Antibody variants against the bacterial Killer protein

The target, Killer protein: MIKSFKHKGLRKFFETGSVSGIQPGHKQKLRIRLIALDTATCIEDMNTPGWRLHSLKGDRQGLWAIDVNRNWRIVFEFKDGNAYIVDYEDYH

The starting antibody Fv: VH: QVQLVQSGAEVKKPGASVKVSCKASGYTFTDYIIHWVRQAPGQGLEWMGRIDPENSATKYAPRLQDRVTMTRDTSTSTVYMELSSLRSEDTAVYYCARLEHFVMKYWGQGTTVTVSS VL: DVVMTQSPLSLPVTLGQPASISCKSSQSLLFEDVVNFLNWFQQRPGQSPRRLIYWNSRRSSGVPDRFSGSGSGTDFTLKISRVEAEDVGVYYCMQNLEDPDTFGQGTRLEIK

The site was mostly helical. The heavy chain (HC) covered target residues K12 to G17, the light chain (LC) lay along target K27 to T39 and reached loop residues T48 and W51, and both touched target R31 and I35. Below, binder residues carry HC or LC, and unprefixed residues belong to the target. Numbering is sequential along each chain.

Each effect came from comparing predicted interfaces, so structures and outcomes alike were computed, not measured. Every variant was ranked against the parent sequence, meaning the best design up to that trial.

1. According to the prediction, LC F37R together with LC R58G made the binder far worse at holding the target. LC F37 in CDR-L1 had rested against Q28, R31 and I32, while LC R58 in CDR-L2 had touched and hydrogen-bonded to T39. The variant could not be placed reliably, and this trial alone could not divide the blame. Both mutations were dropped.

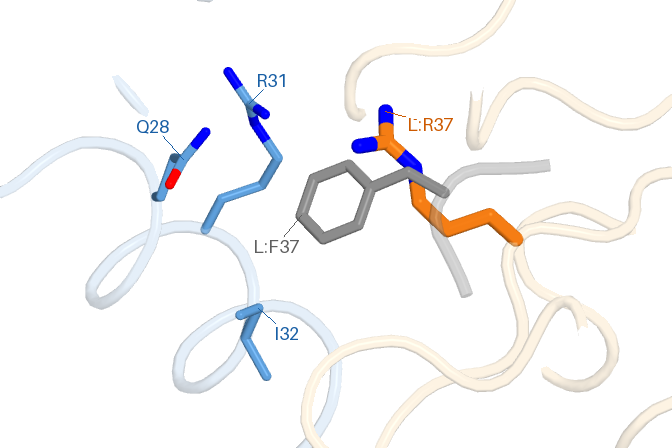
LC F37R near target Q28, R31 and I32, with the old side chain gray, the new one orange and the target's residues blue. Only one of the repeated predictions is pictured each time, with dashes for its possible hydrogen bonds; the discussion ignores those that don't recur across predictions.

2. HC F102D, in CDR-H3, gave a binder predicted to be on par with the parent sequence. The ring had nestled among F13, F14, G17, R31 and I35. Aspartate instead formed a salt bridge with R31 and hydrogen bonds to the backbone of E15 and G17, while neighbouring HC H101 lost its contacts with I35 and D38. Polar bonds apparently made up for lost packing, and phenylalanine stayed.

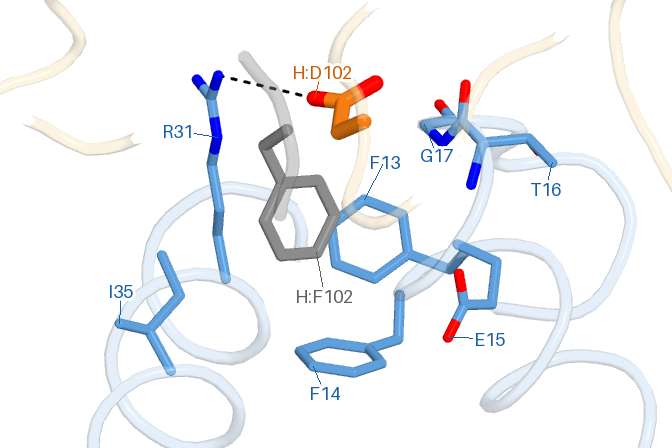
HC F102D with target F13, F14, E15, G17, R31 and I35.

3. HC F102Y was expected to come out far behind the parent sequence if tested. Tyrosine added only a hydroxyl, yet no dependable bound arrangement emerged. The space by F13, F14 and I35 may have been unable to accommodate a longer ring with a polar tip. The mutation was discarded.

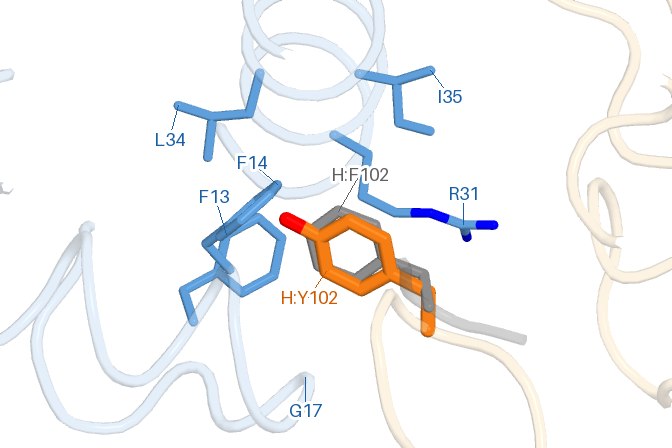
HC F102Y with target F13, F14, R31, L34 and I35.

4. In the prediction, LC F37Y left the binder no better or worse at holding the target. The new ring kept R31 but exchanged Q28 and I32 for I35. Across the interface, HC D31 took over a salt bridge to K12 from HC D52 and gained a backbone hydrogen bond to T16. This position seemed to have room for a hydroxyl, but the mutation was not kept.

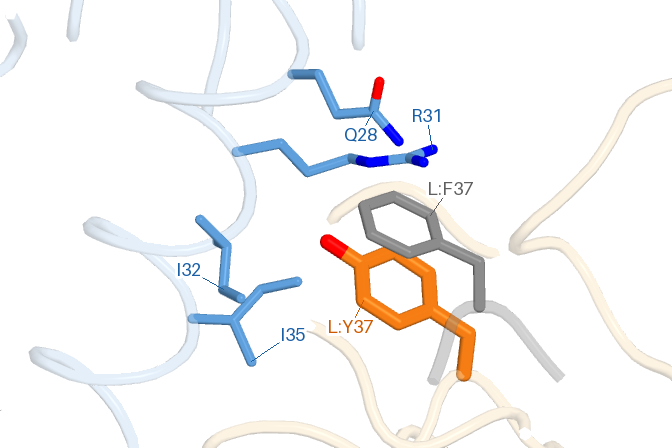
LC F37Y beside target Q28, R31, I32 and I35.

5. HC F102L yielded what was predicted to be a far poorer binder than the parent sequence, and was rejected. Its position on the target was uncertain. Leucine remained hydrophobic, but perhaps supplied neither the ring's broad contact with F13 and F14 nor aspartate's compensating polar bonds.

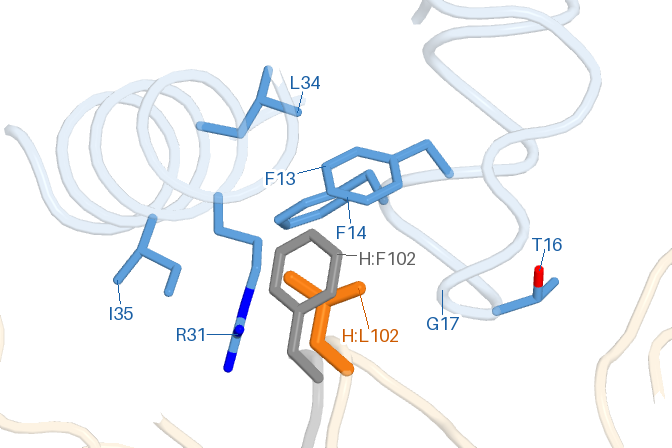
HC F102L among target F13, F14, G17, R31 and I35.

6. If tested, LC R58T was expected to finish level with the parent sequence. The shorter threonine lost arginine's hydrogen bond to T39 and only grazed that residue, while several HC contacts rearranged. The bond to T39 therefore looked dispensable, although arginine was retained.

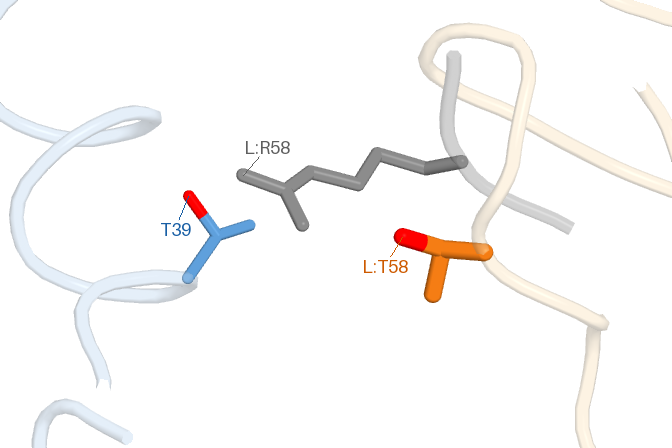
LC R58T next to target T39.

7. By the prediction, LC F37R alone made the binder worse at holding the target, and it was set aside. No trustworthy complex was obtained. Replacing the ring beside R31 and I32 with a positive charge plausibly cost packing and repelled R31. The larger drop in trial 1 suggested that LC R58G had added harm there.

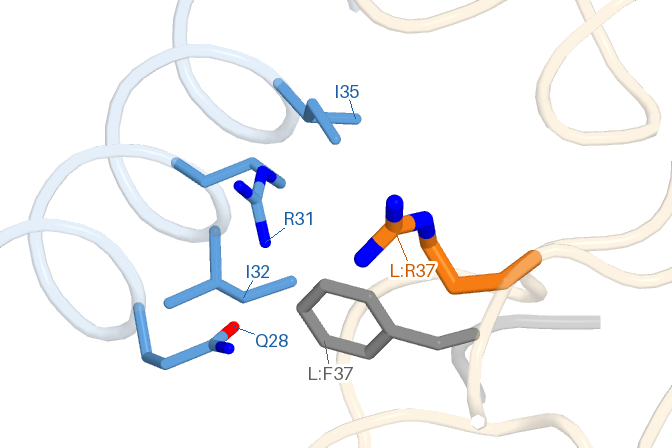
LC F37R with target Q28, R31, I32 and I35.

8. HC F102I produced a binder computed to be poorer than the parent sequence, which stayed unchanged. The setback was smaller than with leucine or tyrosine, but again the contacts could not be read with confidence. A branched aliphatic side chain seemed a poor substitute for the flat ring against F13, F14 and R31.

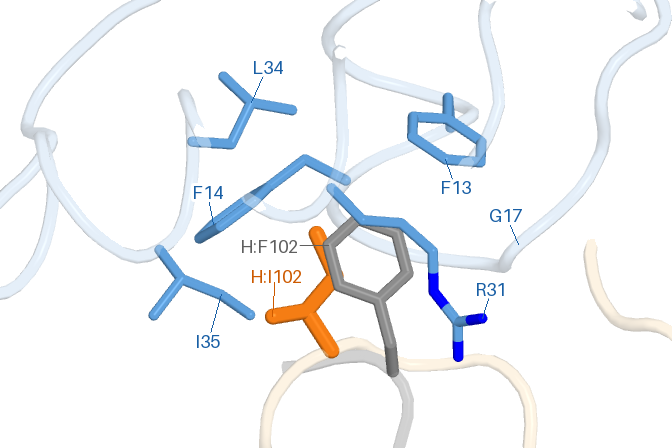
HC F102I near target F13, F14, R31, L34 and I35.

9. HC L99E, in CDR-H3, was expected to come out far ahead of the parent sequence, and was carried forward. Leucine had only brushed T16, and glutamate likewise only skimmed E15, T16 and G17. The binder shifted, however: HC D31 gained packing and a salt bridge with K12 and a backbone hydrogen bond to T16, while HC D52 let go of K12, HC Y32 of E15, and HC H101 of I35. Glutamate may have acted indirectly through that shift. Similar contact changes had brought no benefit in trial 4, so they did not fully explain the gain.

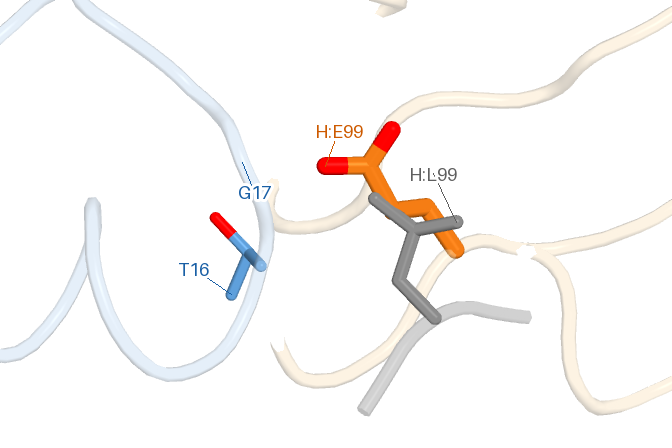
HC L99E beside target T16 and G17.

10. According to the prediction, LC D101W made the binder better at holding the target, and it joined the parent sequence. Neither side chain at this CDR-L3 position touched the target consistently, so the contacts offered no explanation. An effect on loop shape or chain pairing was possible.

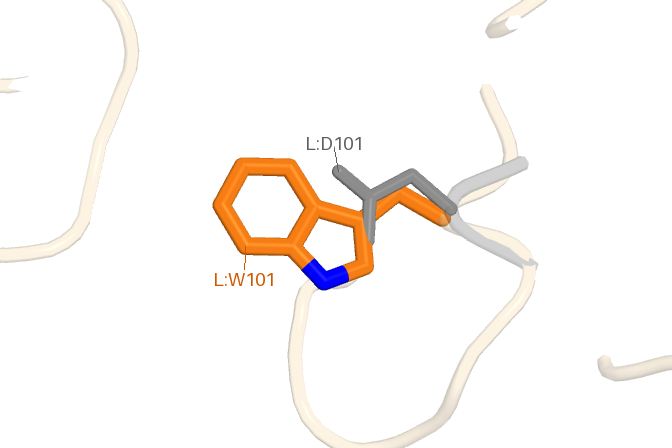
LC D101W, with no target residue close enough to be drawn.

11. HC Y32W with LC F31Q gave a binder predicted to be better than the parent sequence, and both were kept. In CDR-H1, the larger tryptophan spanned E15 and T16, where tyrosine had by then reached only T16. In CDR-L1, glutamine kept phenylalanine's contact with I32 but lost Q28. Nearby, LC V35 gained A36, while LC V34 left I32 and LC W55 left T39. The broader ring may have helped, but neither mutation was tried alone, so the credit belonged to the pair.

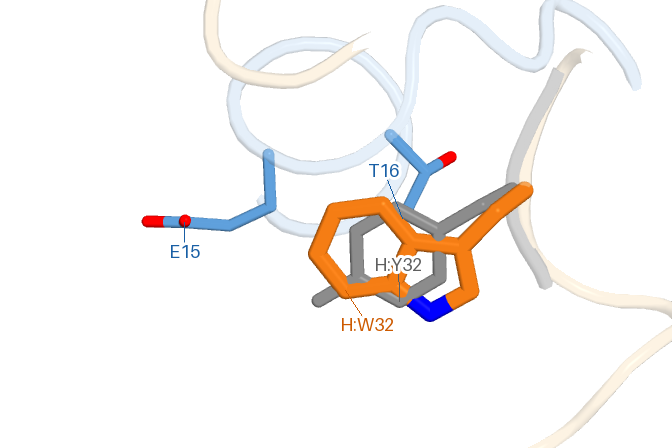
HC Y32W with target E15 and T16.

12. LC W55R, in CDR-L2, was expected to test level with the parent sequence. Tryptophan had lain against F14, I35 and D38. Arginine kept I35, lost F14 and formed a salt bridge with D38, while LC R58 lost its hydrogen bond to the D38 backbone. The gains and losses seemed to cancel, and tryptophan remained.

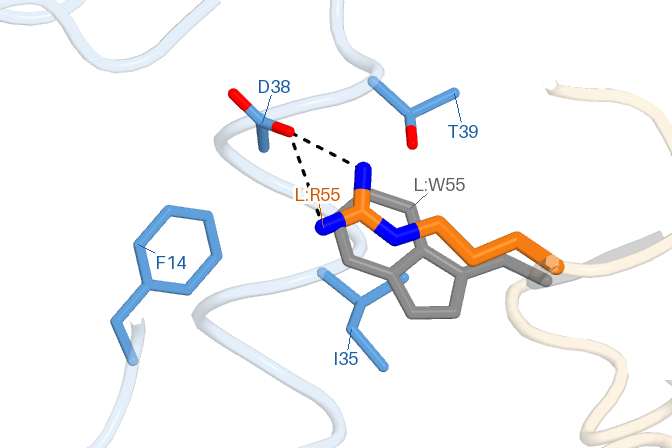
LC W55R near target F14, I35, D38 and T39.

13. As modelled, LC R58K made the binder no better or worse at holding the target, and was not adopted. In this parent sequence, arginine formed a salt bridge with D38 and a hydrogen bond to its backbone. Lysine reproduced both and added some packing, so the two long, positive side chains appeared interchangeable.

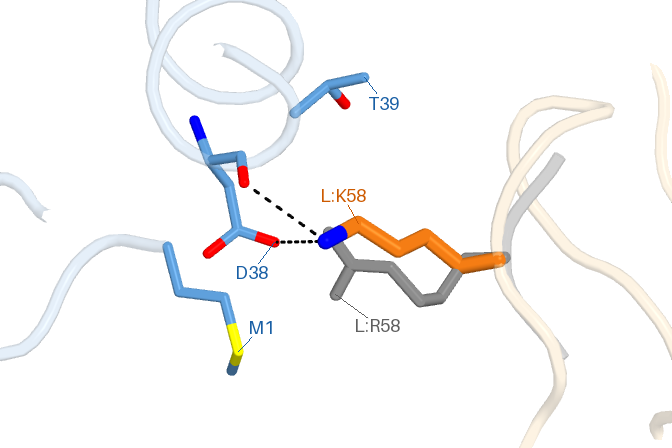
LC R58K with target M1, D38 and T39.

14. HC H101R, in CDR-H3, left predicted binding on par with the parent sequence. Arginine preserved histidine's contact with F14 and its main-chain hydrogen bond with E15, and added a salt bridge to D38. Such a bridge may only have repaid the cost of desolvating and ordering a flexible side chain. Histidine was retained.

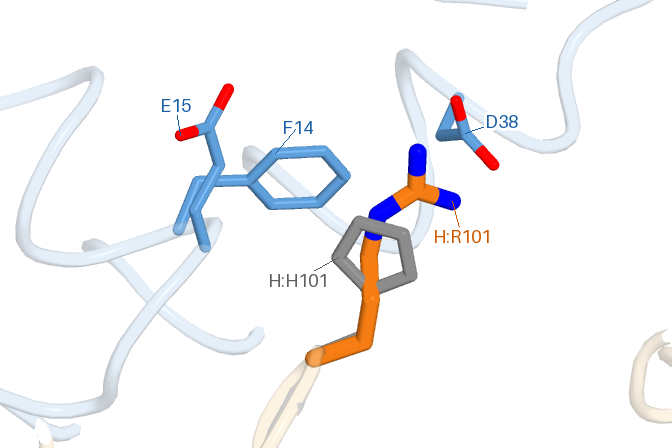
HC H101R beside target F14, E15 and D38.

15. If tested, LC N96D in CDR-L3 was expected to draw level with the parent sequence. Aspartate kept the backbone hydrogen bond to R31 and also paired with its charge. However, LC L97 lost its own hydrogen bond to R31, and LC R58 its bond to the D38 backbone, which may have offset the gain. The mutation was left out.

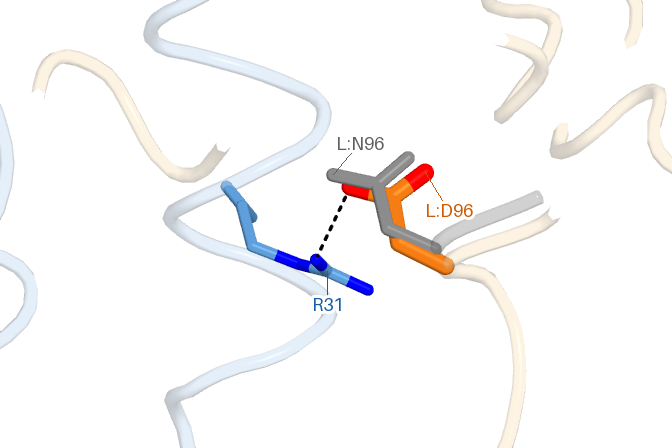
LC N96D next to target R31.

16. The prediction had LC F37L making the binder neither better nor worse at holding the target, so phenylalanine stayed. The ring had touched R31, I32 and I35, whereas leucine reached only I32. Taken with the tyrosine and arginine trials, this suggested that uncharged, largely hydrophobic bulk mattered here more than aromaticity.

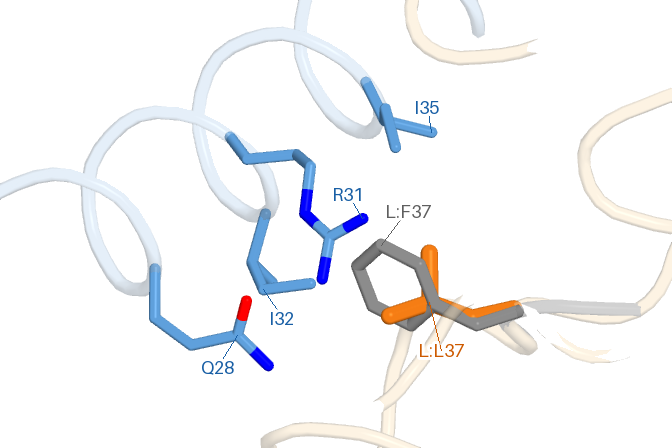
LC F37L among target Q28, R31, I32 and I35.

17. HC D31E, in CDR-H1, gave a binder computed to be on par with the parent sequence, and was not kept. The longer glutamate still lay against K12 and held the backbone hydrogen bond to T16, but lost the salt bridge. That charge pair apparently contributed little by itself.

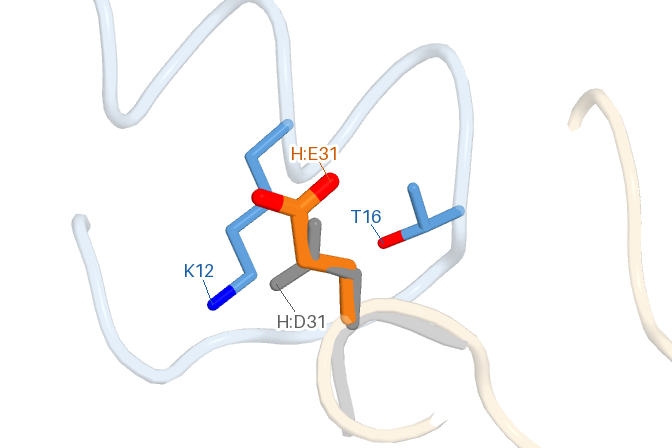
HC D31E with target K12 and T16.

The best design of the series carried HC Y32W, HC L99E, LC F31Q and LC D101W. It was predicted to bind far better than the start, and its interface was modelled with confidence.

Its sequence: VH: QVQLVQSGAEVKKPGASVKVSCKASGYTFTDWIIHWVRQAPGQGLEWMGRIDPENSATKYAPRLQDRVTMTRDTSTSTVYMELSSLRSEDTAVYYCAREEHFVMKYWGQGTTVTVSS VL: DVVMTQSPLSLPVTLGQPASISCKSSQSLLQEDVVNFLNWFQQRPGQSPRRLIYWNSRRSSGVPDRFSGSGSGTDFTLKISRVEAEDVGVYYCMQNLEDPWTFGQGTRLEIK

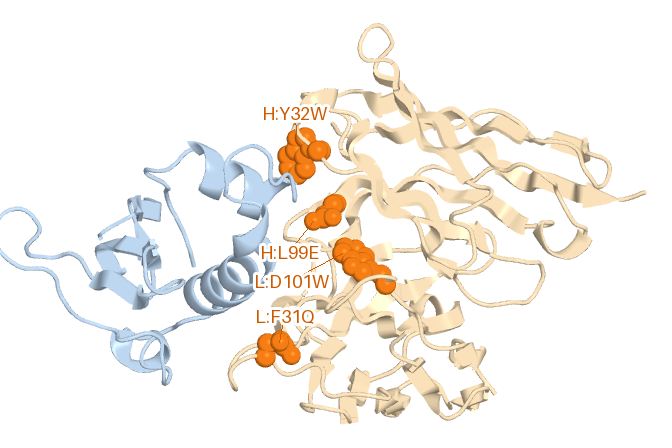
The whole final complex, with the target pale blue, the binder pale orange and the side chains that differ from the start as orange spheres.

Overall, the predictions favored a binder that covered F13, F14, R31, I32 and I35 with nonpolar side chains, supplied by HC F102, LC V35, LC F37 and LC W55. Polar contacts surrounded them: HC D31 and HC E54 paired with K12, LC E32 with R33, and LC R58 with D38. HC position 102 was selective, suiting phenylalanine or, through different contacts, aspartate. LC position 37 accepted phenylalanine, tyrosine or leucine, and LC position 55 tryptophan or arginine.

The predicted gains lay away from the central packing, with glutamate at HC position 99, tryptophan at LC position 101, and HC W32 combined with LC Q31. The predictions argued against tyrosine, leucine or isoleucine at HC position 102 and against arginine at LC position 37, especially alongside LC R58G. Extra salt bridges to R31 or D38 were tolerated but brought no predicted advantage.